# Fitting an antibody to an actinomycete DUF2694 protein

The surface this antibody Fv covers spans several strands, their adjoining loops and nearby helices, with nonpolar patches set among charged side chains. It belongs to a DUF2694 domain-containing protein from Actinomycetes.

Target sequence: MSEAPSTDYDTVVFEVASRDESIVVAVGRSGNSLGVELQAAAMQLSDAELANRIIKLNTLAHLRSQLALRQEWEAQHVTVSSALPTKDQVASYEALIDF

Starting antibody: VH: QITLKESGPTLVKPTQTLTLTCSFSGFPLGMKGMSIGWIRQPPGKALEWLALIRLLFDGPHTTSLKTRLTISKDTSKNQVVLTMTNMDPVDTATYYCARLGRGSRRPFLGLDIWGQGTTVTVSS VL: ELVLTQPPSVSAAPGQKVTISCSGSSSNIDLDDVSWYQQLPGTAPKLLIYDNNKRPSGIPDRFSGSKSGTSATLGITGLQTGDEADYYCGTFRDSLTAWVFGGGTELTVL

Predicted complex (target, then binder):
Amino acid sequence: MSEAPSTDYDTVVFEVASRDESIVVAVGRSGNSLGVELQAAAMQLSDAELANRIIKLNTLAHLRSQLALRQEWEAQHVTVSSALPTKDQVASYEALIDF
Amino acid sequence: QITLKESGPTLVKPTQTLTLTCSFSGFPLGMKGMSIGWIRQPPGKALEWLALIRLLFDGPHTTSLKTRLTISKDTSKNQVVLTMTNMDPVDTATYYCARLGRGSRRPFLGLDIWGQGTTVTVSS
Amino acid sequence: ELVLTQPPSVSAAPGQKVTISCSGSSSNIDLDDVSWYQQLPGTAPKLLIYDNNKRPSGIPDRFSGSKSGTSATLGITGLQTGDEADYYCGTFRDSLTAWVFGGGTELTVL
């Protein structure tokens, strides 16, 4: 049985995974969650550690959605609020994730 | 080893709907981060990106031709289906499906596996 | 909107070196994760370079890639007649969840 087609095409998705790909998260353009996928290795973690990892990966995905917004405004020569992260700030957060 | 093959009609009349199927084999266990894209190439012209579908999530999928394109998957058959409405002679092209390789944080490994392509002619 | 510009054609003799440029249209958008594709006549494109300068298994080291800010370059040394093909650069745009391709470059080996 094929799945019904999605009616919401041309939607931007930001996807982030743990290094072993046992945890994959996805968020939309506004940082809204689109899903979390867990594989067998993730199921070996304590509940607390699993929650911590999901939160950190989701935060990175959200930061990437905000960076994309900054880049969109900068491409239109709009002055960008300091509330949106820079490429370096997102990279710095990504570097703190050791999973 | 993952392989991809496009199938569908080779001749379509203007205004008709085109349906193309991408069949894949050697699919990795767990469908980890695999995405399938569609690209077309008019005769003698450049590559044009059409659509992306993620096999892992059932969330929204991205297309470049907005209201004309629908993309779906059938995991039981290892297939991705592209549907394009209101065909016009300018849509004459070779249509490819390809795998988007994914690194640990995002898809950035390029389109690493391509089907052989299927040529679709749109004429009266 | 980002447009990638490539020279329409380049040529060189067997054994020589050629470079193919890929220039982004926006000074505000650095090219990231640049990939290069070879399309031999009558065939599907094949990945030559990914992540700016990395080669997939099976691609000889006479193919190289580099990136500087808003532009990227494919280098081919030791040209062979079998290298006659169209070459495309591409980059993935997170903000669009989509690939953007260059217009392609036809390489002739004379």

All structures and effects here come from computed models and comparisons of their interfaces, with nothing measured. Each variant is compared with the parent, the best design so far. Residues are numbered sequentially along each chain, without an antibody numbering scheme.

## 1. What happens with tyrosine in place of heavy-chain Arg54 and lysine in place of heavy-chain Arg105?

The pair is predicted to impair binding. In the parent, Arg54 in CDR-H2 forms a salt bridge with target Glu15, while Arg105 in CDR-H3 hydrogen-bonds to the target backbone at Ala17, Ile97 and Phe99. The variant cannot be placed reliably, and neither substitution can be blamed alone.

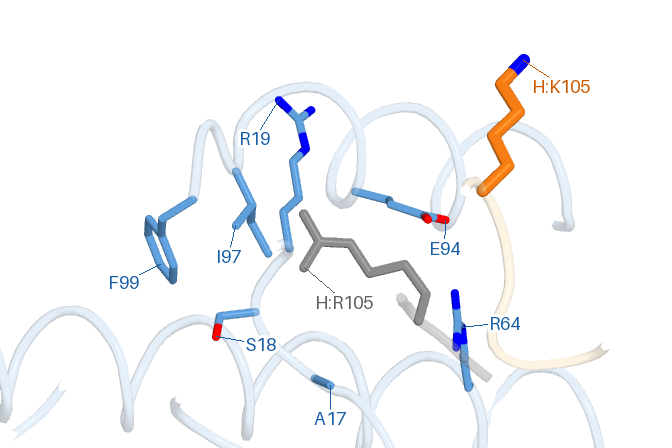
Lysine (orange) in place of heavy-chain Arg105 (gray), overlaid on the parent's pose, with target residues including Ala17, Ile97 and Phe99 (blue). Here and below, any dashes link polar atoms that lie close in one sampled model; the discussion ignores those that don't recur across predictions.

## 2. How does aspartate fare in place of heavy-chain Arg105?

It comes out far behind in the prediction. Arginine lies against target Glu94 and Ile97. A short, acidic side chain probably covers less of that surface and may repel Glu94, though the variant's own contacts are uncertain.

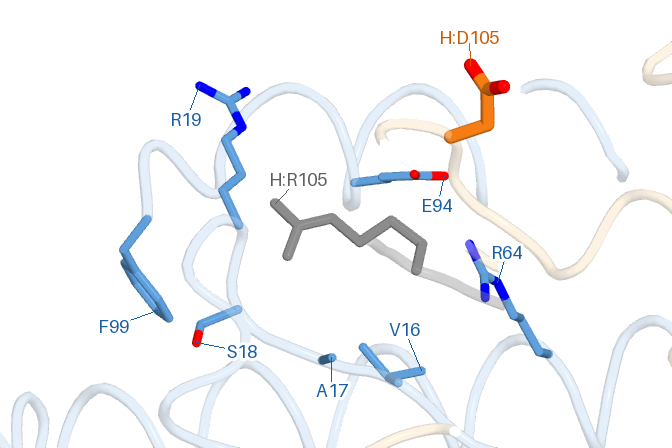
Aspartate in place of heavy-chain Arg105, overlaid on the parent's pose near target Arg19, Arg64 and Glu94.

## 3. What about glutamate in place of heavy-chain Asp58, with arginine in place of light-chain Ser95?

This variant is inferior by the score. Asp58 in CDR-H2 has no consistent partner, whereas Ser95 in CDR-L3 rests on target Ala68 and hydrogen-bonds through its backbone to target Arg29. Arginine may be too bulky there, but with paired substitutions and no dependable pose, the cause stays open.

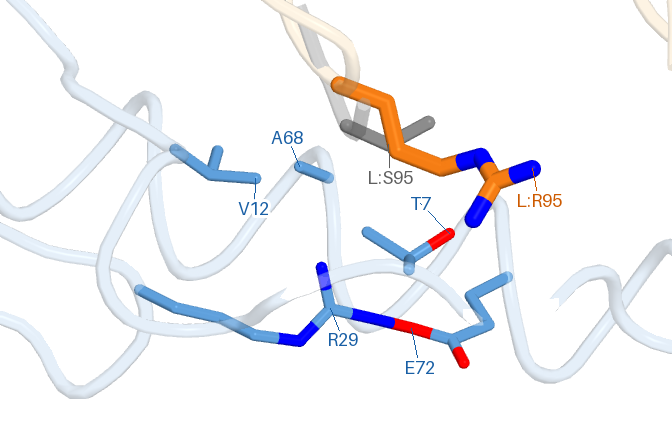
Arginine in place of light-chain Ser95, with target Arg29, Ala68 and Glu72.

## 4. Does glutamine in place of heavy-chain Gly30 make a difference?

It is predicted to be tolerated, finishing about level, so the parent stays. This CDR-H1 glycine makes no lasting contact, and glutamine only grazes target Glu37. The antibody shifts and heavy-chain Pro60 leaves target Leu34, with little net effect.

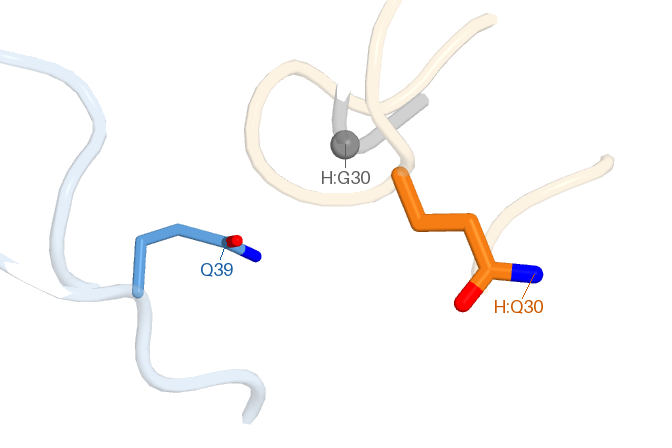
Glutamine in place of heavy-chain Gly30, with target Gln39.

## 5. How does phenylalanine do in place of light-chain Thr97?

The substitution is predicted to be severely damaging. Thr97 in CDR-L3 sits against target Val12 and hydrogen-bonds to the backbone of target Val13. Phenylalanine's ring cannot make that bond and may not fit, although the model gives no trustworthy arrangement to confirm this.

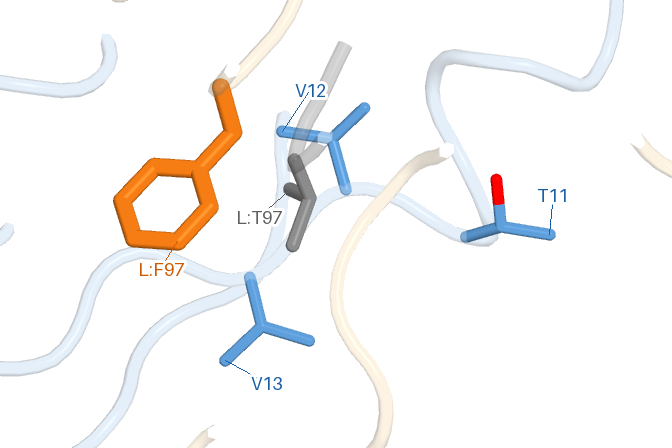
Phenylalanine in place of light-chain Thr97, beside target Thr11, Val12 and Val13.

## 6. What follows from arginine in place of heavy-chain Gly33?

Arginine is predicted to improve binding, and this variant becomes the parent. Where glycine offered no stable contact, the new CDR-H1 side chain forms salt bridges with target Glu15 and Glu21 and leans on target Val24. Its positive tip and long hydrocarbon stem appear well matched to this mixed patch.

The antibody also resettles. Heavy-chain Arg54 gains a hydrogen bond to the backbone of target Val13, heavy-chain Phe57 reaches target Val25, and light-chain Asn28 hydrogen-bonds to target His77.

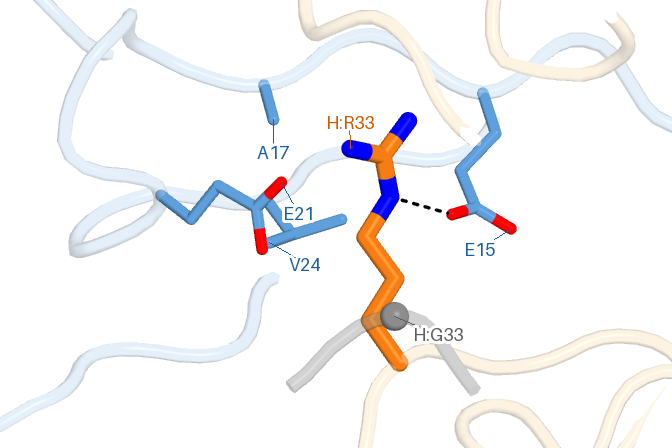
Arginine in place of heavy-chain Gly33, among target Glu15, Ala17, Glu21 and Val24.

## 7. What comes of leucine in place of light-chain Asp32 and lysine in place of light-chain Arg93?

Together they come out behind in the prediction. In the parent, Asp32 in CDR-L1 pairs with target Lys87, and Arg93 in CDR-L3 with target Glu72. Neither replacement holds a contact, even though lysine keeps the charge. The pose shifts, also separating heavy-chain Arg102 from target Glu21. Lost salt bridges are the likely cost, but each substitution's share is unknown.

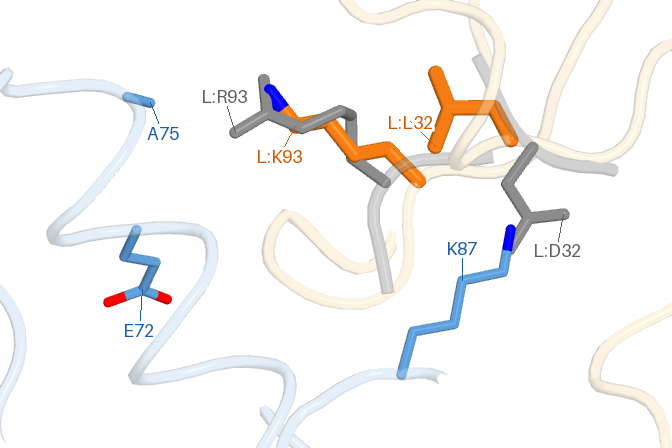
Leucine and lysine in place of light-chain Asp32 and Arg93, with target Glu72, Ala75 and Lys87.

## 8. What does arginine in place of light-chain Ser95 do alone?

By the score, it is inferior. In the current parent, serine touches target Ala68 and Glu72 and hydrogen-bonds to the latter. With arginine the pose moves, and of these contacts only the packing against Glu72 remains. No salt bridge forms despite the opposite charges, suggesting that fit matters more here.

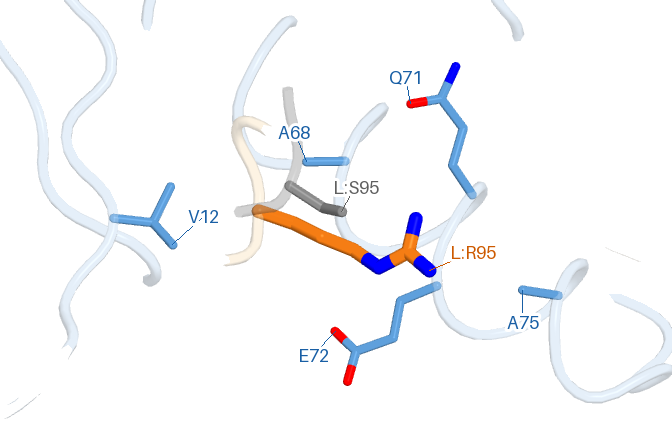
Arginine in place of light-chain Ser95, near target Ala68, Gln71 and Glu72.

## 9. How does asparagine compare in place of light-chain Thr97?

Asparagine comes out ahead in the prediction and is carried forward. In the current parent, threonine only brushes target Val12 and Val13. Asparagine settles against both and hydrogen-bonds to the Val13 backbone, probably because its polar group reaches a little farther. Heavy-chain Arg102 also gains packing against target Glu21.

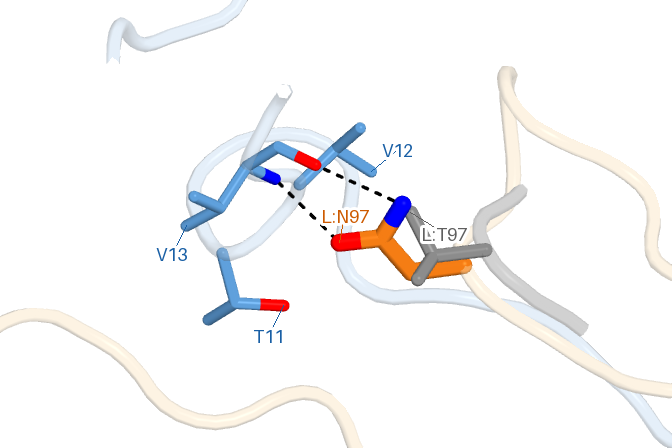
Asparagine in place of light-chain Thr97, beside target Thr11, Val12 and Val13.

## 10. What is the effect of glycine in place of light-chain Asn28?

Glycine is predicted to impair binding. Asn28 in CDR-L1 lies against target Glu74 and hydrogen-bonds to its backbone, and both contacts vanish with the side chain. Light-chain Asp32 also loses target Lys87, while light-chain Asn97 moves its hydrogen bond from target Val13 to Thr11. Asn28 may therefore help position the wider light chain.

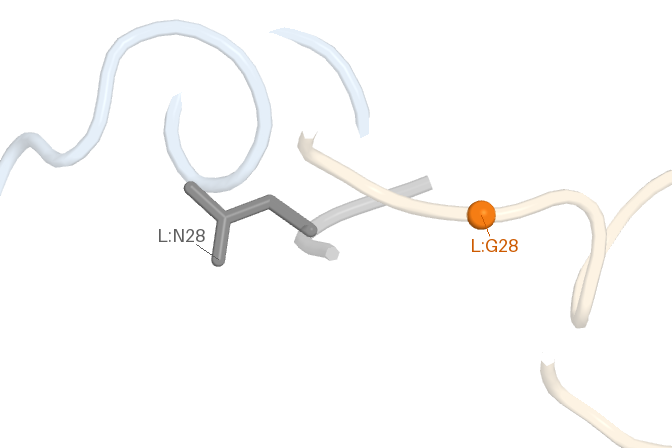
Glycine in place of light-chain Asn28, with the parent overlaid on the new pose and no target residue near enough to draw.

## 11. What about alanine in place of heavy-chain Arg54, with arginine in place of heavy-chain Ser104?

The combination is far inferior by the score. Alanine hardly reaches target Glu15, giving up arginine's salt bridge there and its packing and hydrogen bond at target Val13. Light-chain Asn97 loses its bond to that valine too. In CDR-H3, where serine only skimmed target Arg19, arginine brings like charges together. Both lost contacts and repulsion could contribute.

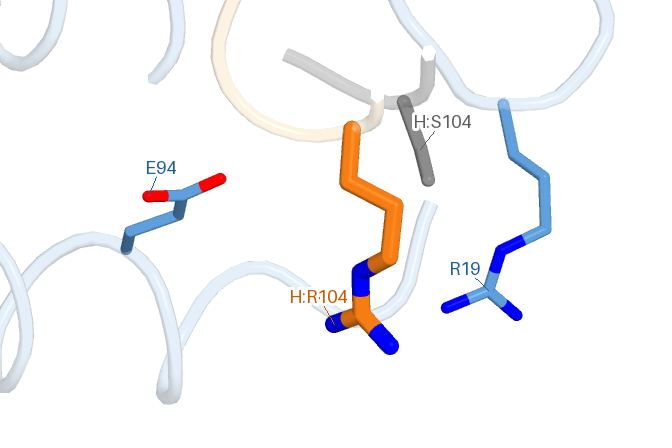
Arginine in place of heavy-chain Ser104, with target Arg19 and Glu94.

## 12. Does glutamine in place of light-chain Asn97 change anything?

It comes out behind in the prediction. Glutamine still rests on target Val12 and Val13 but misses the hydrogen bond to the Val13 backbone, and heavy-chain Phe57 loses touch with target Val36. The extra methylene plausibly carries the amide past its best bonding position.

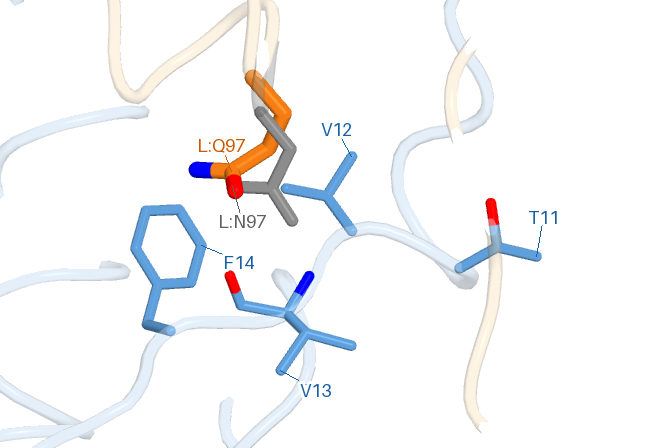
Glutamine in place of light-chain Asn97, alongside target Val12, Val13 and Phe14.

## 13. How does glutamate fare in place of heavy-chain Arg106?

The charge reversal is predicted to be damaging. Arg106 in CDR-H3 makes only glancing contact with target Arg64, and glutamate finds no steady partner. The cost may lie elsewhere: heavy-chain Arg102 loses its salt bridge and packing with target Glu21, and light-chain Asn28 its packing with target Glu74. The local contacts alone do not explain the result.

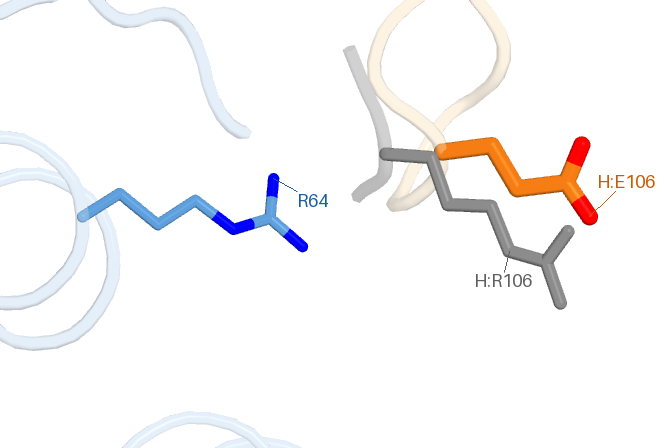
Glutamate in place of heavy-chain Arg106, with target Arg64.

## 14. What happens with asparagine in place of heavy-chain Phe57 and histidine in place of heavy-chain Pro60?

These CDR-H2 substitutions are predicted to impair binding greatly. Phe57 spreads across the target's strands, covering Glu15, Val24 through Ala26 and Gly35 through Glu37, while Pro60 meets target Thr11. Small, polar asparagine seems a poor replacement for that ring, but the variant's placement is unresolved and histidine may share the blame.

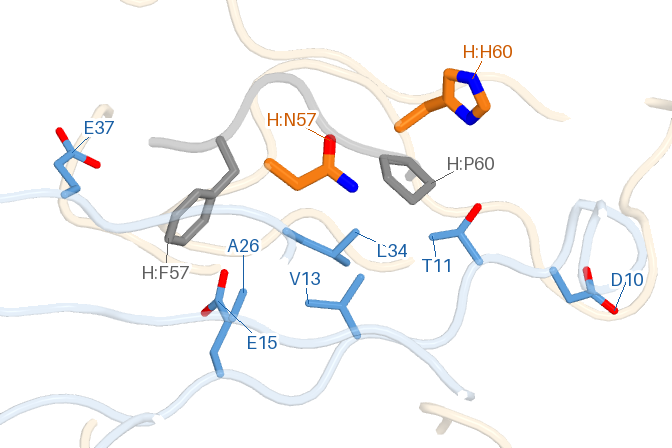
Asparagine and histidine in place of heavy-chain Phe57 and Pro60, with target Thr11, Glu15, Ala26 and Glu37.

## 15. What comes of tyrosine in place of heavy-chain Arg54 and phenylalanine in place of heavy-chain Arg105?

The pair is superior by the score, and both are kept. Tyrosine lies against target Val13 and Glu15, without arginine's hydrogen bond or salt bridge. Phenylalanine gives up a hydrogen bond to target Phe99 but retains the backbone bond to target Arg64. It also extends the packing from target Glu94 and Ile97 to Val16, Arg19 and Leu60.

A neutral ring probably suits this partly nonpolar site and relieves repulsion from target Arg19. Meanwhile, heavy-chain His61 and Thr62 gain contacts along target Asp10 through Val12. Variant 1 also carried Tyr54, which hints that position 105 makes the difference, but its parent differed, so neither substitution earns sole credit.

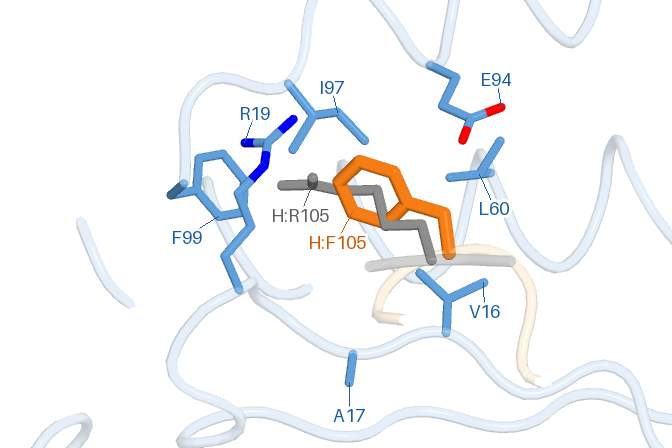
Phenylalanine in place of heavy-chain Arg105, among target Val16, Arg19, Leu60, Glu94 and Ile97.

## What this target wants from a binder

Variant 15 is the best overall and comes out far ahead of the start in the prediction. It carries heavy-chain Arg33, Tyr54 and Phe105, plus light-chain Asn97.

Final antibody: VH: QITLKESGPTLVKPTQTLTLTCSFSGFPLGMKRMSIGWIRQPPGKALEWLALIYLLFDGPHTTSLKTRLTISKDTSKNQVVLTMTNMDPVDTATYYCARLGRGSFRPFLGLDIWGQGTTVTVSS VL: ELVLTQPPSVSAAPGQKVTISCSGSSSNIDLDDVSWYQQLPGTAPKLLIYDNNKRPSGIPDRFSGSKSGTSATLGITGLQTGDEADYYCGTFRDSLNAWVFGGGTELTVL

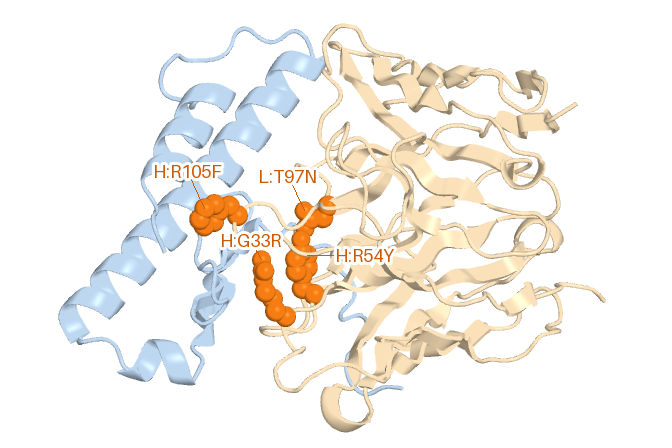
The final complex, with the target pale blue, the antibody pale orange and side chains that differ from the start as orange spheres.

On the heavy chain, the predictions favor a long, positive side chain at 33 to meet target Glu15 and Glu21, with Arg102 also pairing with Glu21. They favor aromatic rings at 54 and 105, taken together, and keeping Phe57 across the target's strands along with Pro60.

On the light chain, they favor compact polar residues: Asn28 and Asn97 to bond to the target backbone, and serine over arginine at 95. Length appears to matter at 97, where asparagine outranks both threonine and glutamine. Asp32, which pairs with target Lys87, is best retained along with Arg93.

The predictions argue against bulky residues at light-chain 95 and 97, glycine at light-chain 28, and acidic residues at heavy-chain 105 and 106. They also disfavor trimming heavy-chain 54 while adding positive charge at 104, beside target Arg19.